The target is the mitogen-activated protein kinase KSS1 of Saccharomyces cerevisiae.

Target sequence: MARTITFDIPSQYKLVDLIGEGAYGTVCSAIHKPSGIKVAIKKIQPFSKKLFVTRTIREIKLLRYFHEHENIISILDKVRPVSIDKLNAVYLVEELMETDLQKVINNQNSGFSTLSDDHVQYFTYQILRALKSIHSAQVIHRDIKPSNLLLNSNCDLKVCDFGLARCLASSSDSRETLVGFMTEYVATRWYRAPEIMLTFQEYTTAMDIWSCGCILAEMVSGKPLFPGRDYHHQLWLILEVLGTPSFEDFNQIKSKRAKEYIANLPMRPPLPWETVWSKTDLNPDMIDLLDKMLQFNPDKRISAAEALRHPYLAMYHDPSDEPEYPPLNLDDEFWKLDNKIMRPEEEEEVPIEMLKDMLYDELMKTME

Starting minibinder sequence: RKKSSKLSDKLQEKLDKLSQFIEKVIELIRRSNKSKSDKFDNGDGSNSFKNKLRAEIIDVTKEDKK

All structures and binding changes described here are computational predictions, not experimental observations.

In round 1, the variant carrying K14->R and V25->A in helix 1 and K52->L and I58->M in helix 2 is modelled to bind less favorably than the starting design. Neither design docks reliably, so contacts cannot explain the difference. The starting design remains the current lead.

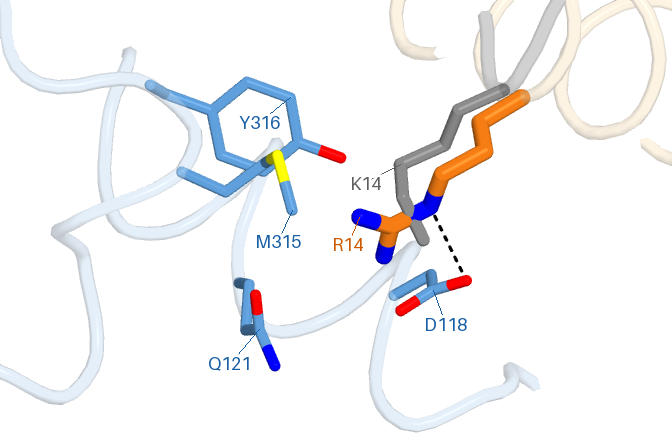
K14->R is shown with target D118, Q121, M315 and Y316 (old side chain gray, new orange, target residues blue). Each close-up shows one of several predicted models, with close polar atoms joined by dashes; a bond that most other predictions lack is treated as absent in the text.

For the round 2 variant, S19->R, I29->Y and V60->I, predicted affinity declines. These substitutions, spread over both helices, leave the binder's placement unresolved and are dropped.

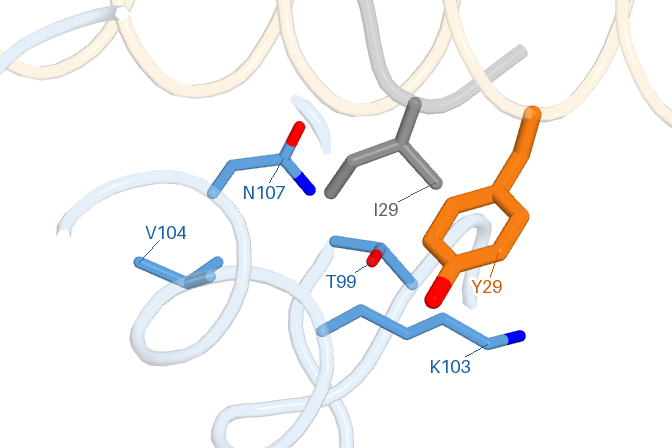
I29->Y is shown with target T99, K103, V104 and N107.

Applied to the current lead in round 3, L18->M and V60->I are predicted to favor binding. A defined pose emerges: M18 in helix 1 lies against target D118, H119 and Y122, with a backbone hydrogen bond to H119, while I60 in helix 2 meets target D8 and V82. Flexible methionine may fit here better than branched leucine, although its effect is not isolated. Both substitutions are kept.

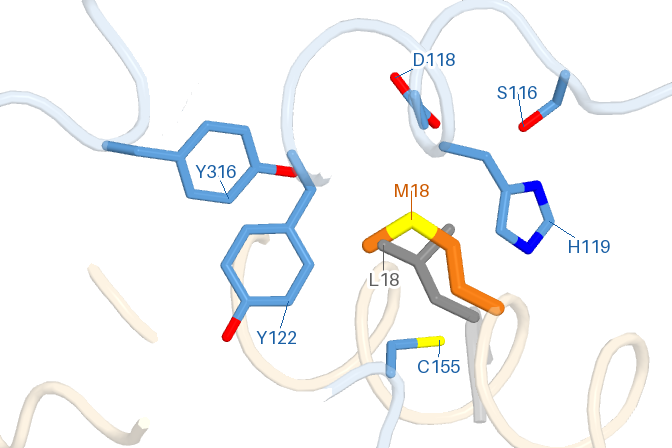
L18->M is shown with target D118, H119 and Y122.

With K14->F and M18->Q in round 4, modelled engagement of the target wanes sharply, and the pose becomes uncertain. Phenylalanine cannot reproduce binder K14's salt bridge to target D118, and glutamine is probably too polar to replace methionine against target H119 and Y122. Neither is kept.

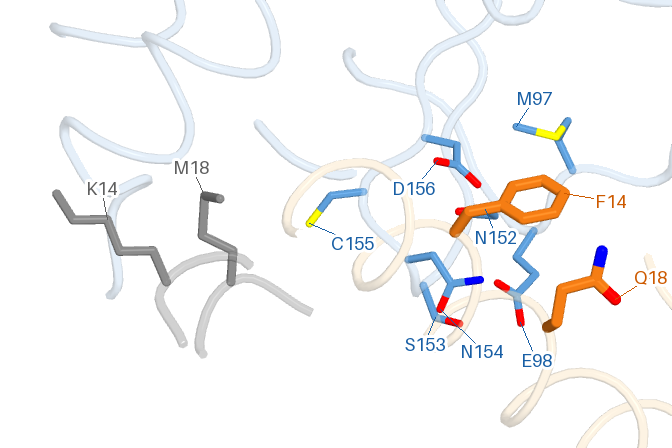
M18->Q and K14->F, overlaid on the earlier pose, are shown with target E98, N152, S153 and C155.

Round 5 concerns R1->M, L28->W and D64->L: predicted binding improves. Binder R1, in a loop, pairs with target D321 but sits near the like-charged R129; methionine has neither interaction and just grazes target Y122. Where L28 only brushes target N107, tryptophan hydrogen-bonds to it and rests on target F112. L64 gains contact with target S116. The pose shifts, also bringing binder R54 and I57 onto F112, and covering this aromatic ring plausibly helps. All three substitutions are kept.

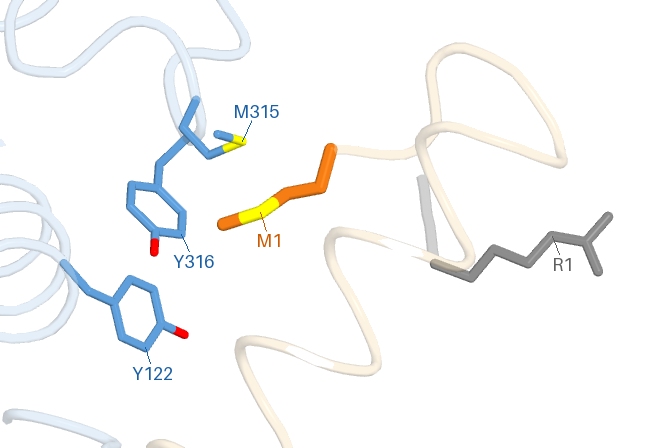
R1->M is shown with target Y122, M315 and Y316, the old binder overlaid on the new pose.

In round 6, the M18->T, I22->Q and I57->S variant is modelled to bind far less favorably than the current lead, with no reliable placement. Besides the M18 contacts, the current lead has I22 against target H119, F123 and C155, and I57 against target F112 and S113. Polar replacements probably suit these ring-rich surfaces poorly, and they are discarded.

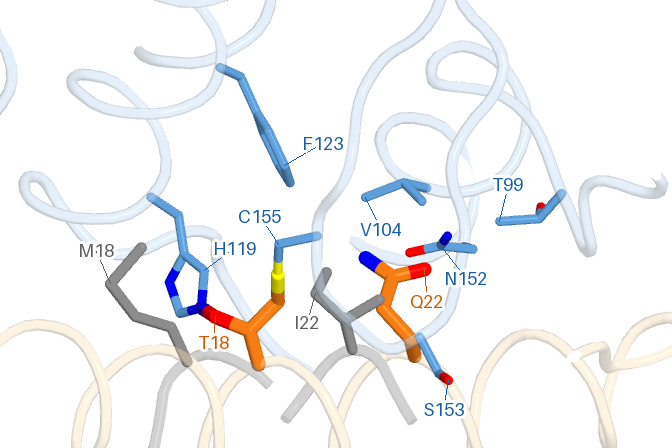
I22->Q and M18->T are shown with target H119, F123 and C155.

For the round 7 variant, M1->H, K3->I, I22->T and W28->N, predicted affinity declines steeply, and docking is no longer well defined. Binder loop residues M1 and K3 make little or no contact, so the likelier cause is shrinking I22 and W28 to polar residues opposite target F123 and F112. The current lead stands.

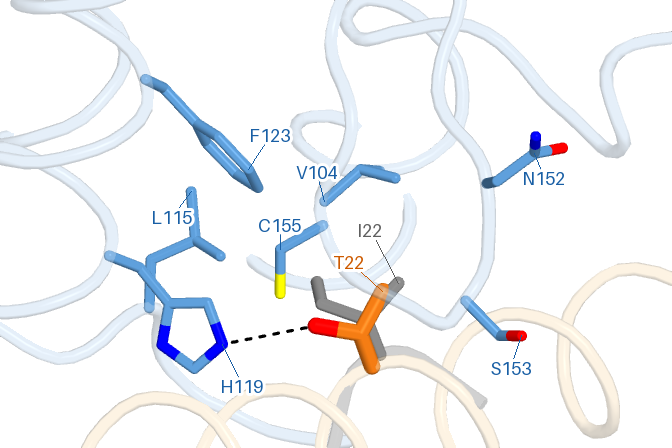
I22->T is shown with target H119, F123 and C155.

Applied in round 8, F21->M and R54->K are predicted to disfavor binding strongly. In the current lead, F21 covers target S113, L115 and H119, and R54 leans on target F112. The substitutions preserve hydrophobicity and charge, yet the variant finds no settled pose, which the contacts do not explain. The pair is rejected.

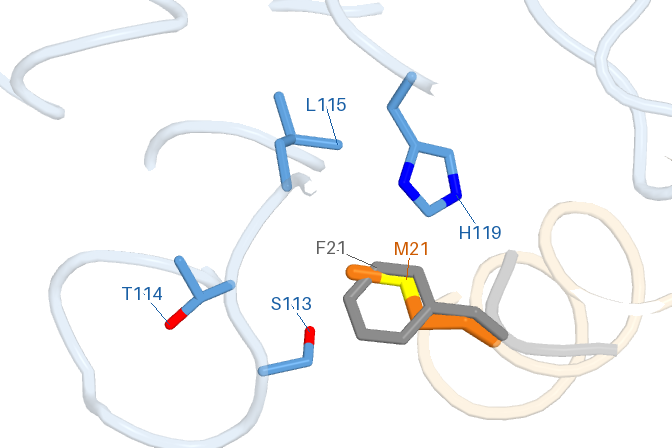
F21->M is shown with target S113, T114, L115 and H119.

With L11->Q, R31->V and K62->E in round 9, modelled engagement persists essentially unchanged. Q11 keeps leucine's contact with target M315 and adds a hydrogen bond to its backbone, without evident net benefit. Binder positions 31 and 62 have no lasting target contact before or after. None is adopted.

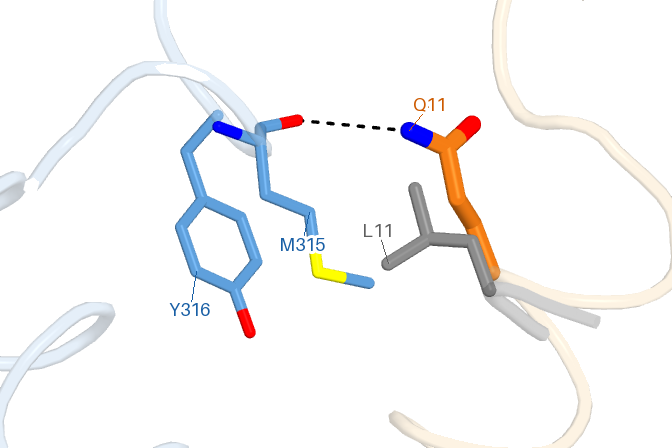
L11->Q is shown with target M315 and Y316.

Round 10 concerns L15->K, K17->L, E23->K and R54->K: predicted binding improves. Binder position 15 moves from target Y122 to Y316, position 17 stays off the interface, and positions 23 and 54 retain target S153 and F112, respectively. Added positive charge may suit a site that includes the acidic D118, but no new salt bridge appears. All four are kept, so R54->K is tolerable in this setting.

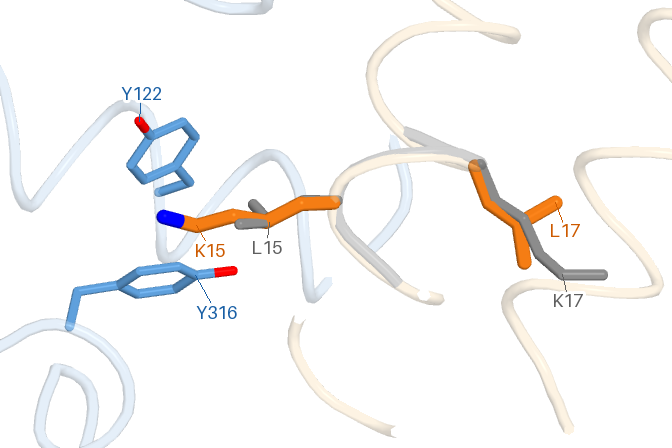
L15->K and K17->L are shown with target Y122 and Y316.

In round 11, the I22->L and L64->R variant is modelled to bind less favorably than the current lead. L22 exchanges target H119 and F123 for V104, and R64 gives up target S116. The pose shifts, and binder K54 and I57 leave target F112. This displacement of helix 2 may account for the decline. Neither substitution is kept.

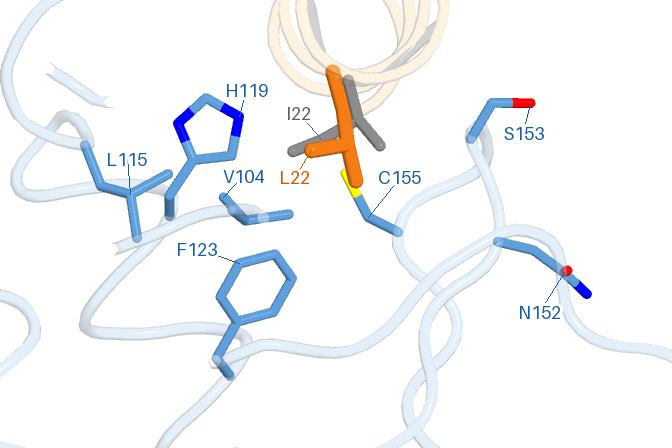
I22->L is shown with target V104, H119, F123 and C155.

For the round 12 variant, L11->M, M18->N, F21->T and V25->T, predicted affinity declines greatly, and the pose is indeterminate. The replaced residues line one face of helix 1, running from target M315 and Y316 past H119 to N107. Making three of them small and polar probably dismantles this hydrophobic stripe. The current lead stands.

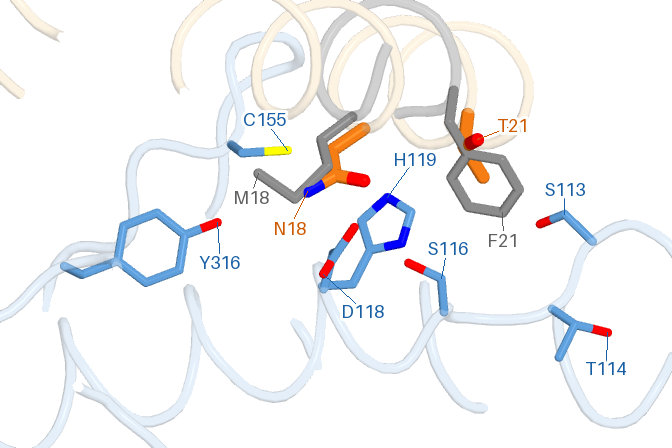
M18->N and F21->T are shown with target S113, D118 and H119.

Applied in round 13, K14->N, M18->L, F21->Y and K23->L are predicted to disfavor binding markedly, leaving no dependable pose. Asparagine forfeits the salt bridge to target D118, position 18 reverts to leucine, tyrosine adds a hydroxyl where F21 meets target L115, and position 23 loses its charge beside target S153. Any of these could contribute, and all are dropped.

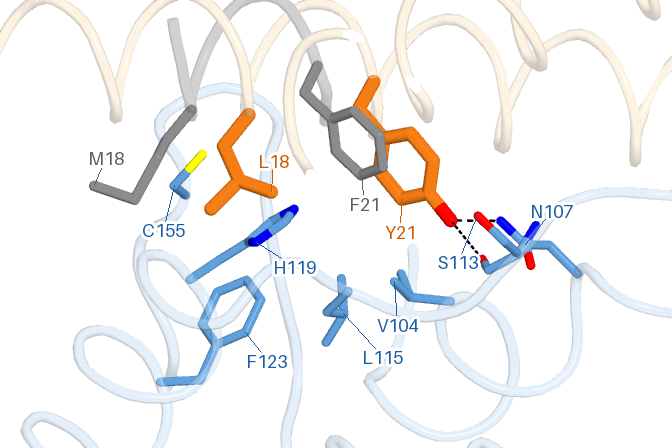
M18->L and F21->Y are shown with target S113, L115 and H119.

With L11->Q, I22->L and I29->M in round 14, modelled engagement stays about level. Q11 loses target Y316 and only skims M315, L22 again turns to target V104, and M29 preserves the contacts with target K103 and N107. These positions seem to allow some variation, but the substitutions are not adopted.

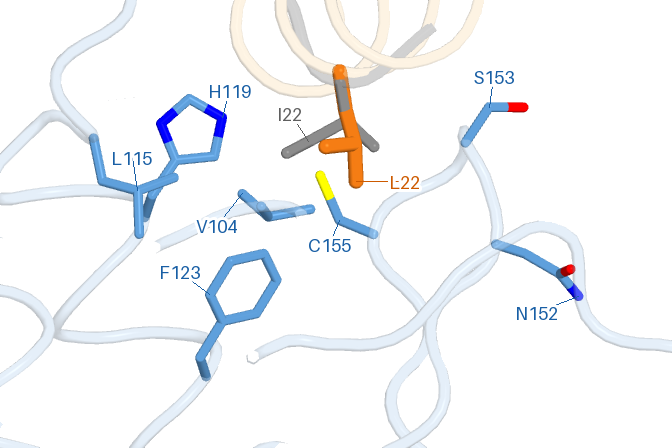
I22->L is shown with target V104, S153 and C155.

Round 15 concerns F21->M and I22->L: predicted binding improves. M21 holds target L115 and H119 while trading S113 for T114, and L22 retains target S153 and C155 but releases H119 and F123. Binder K14, V25 and I29 gain target M315, T114 and V104, respectively, although helix 2 loses target S113 and S116. Each substitution has appeared in a poorer variant, so the benefit probably depends on context, perhaps on these neighbors repacking together. Both are kept.

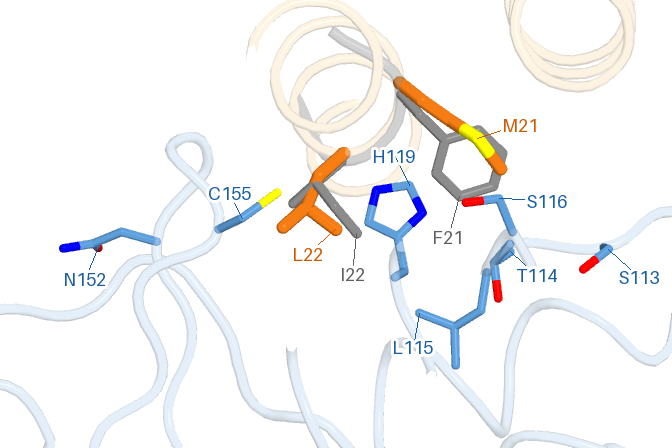
I22->L and F21->M are shown with target T114, L115, H119 and C155.

In round 16, the I29->M, N42->D and T61->D variant is modelled to bind far less favorably than the current lead. M29 loses target V104, loop residue D42 grazes target K103, and D61, at a previously unengaged position, forms a salt bridge with target R257. The pose shifts, pulling binder M21 off target L115 and binder K54 and I57 off target F112. The new ion pair apparently cannot offset the lost packing, and none of the substitutions is kept.

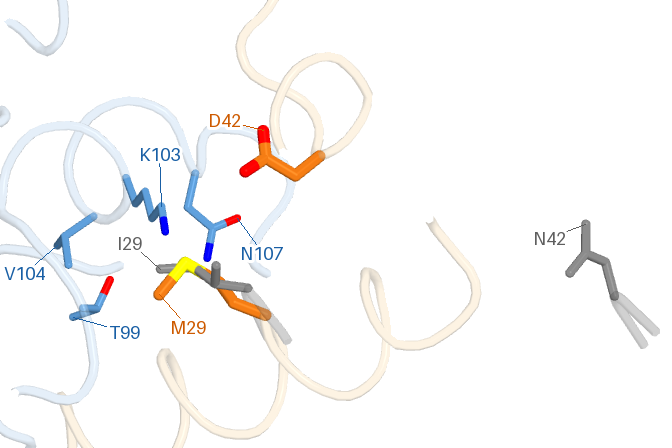
I29->M and N42->D are shown with target K103, V104 and N107.

The best design comes from round 15 and is predicted to bind far better than the start, with moderate confidence in its modelled interface. It carries R1->M, L15->K, K17->L, L18->M, F21->M, I22->L, E23->K, L28->W, R54->K, V60->I and D64->L.

Final sequence: MKKSSKLSDKLQEKKDLMSQMLKKVIEWIRRSNKSKSDKFDNGDGSNSFKNKLKAEIIDITKELKK

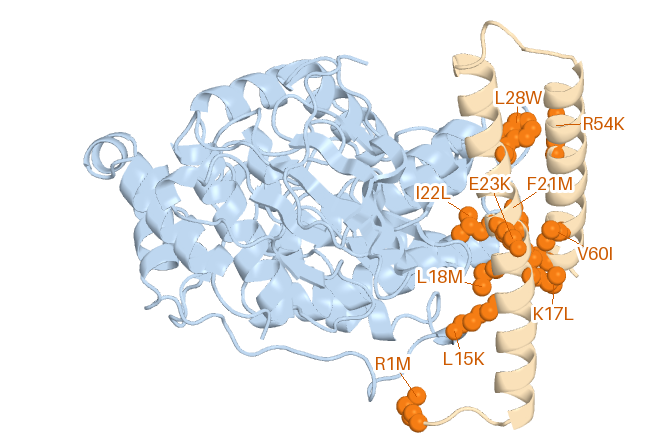
The final complex is shown with the target pale blue, the binder pale orange and side chains that differ from the start as orange spheres.

The predictions favor a continuous hydrophobic face on helix 1. Its center is methionine at 18, against target D118, H119 and Y122, followed by nonpolar residues at 21 and 22, best as methionine and leucine together, against target L115, H119, S153 and C155. Aliphatic V25, I26 and I29 extend the face over target T99, K103 and V104. At the other end, binder L11 and K15 meet target Y316, and K14 supplies a positive charge for target D118. Target F112 is best covered jointly by the binder's aromatic W28 and by K54 and I57 of helix 2.

The predictions disfavor variants that put polar residues at binder positions 18, 21 or 22, remove the charge at 14, or draw helix 2 away from target F112, even in exchange for a salt bridge. Because every round combines substitutions, these preferences are better supported for combinations than for single residues.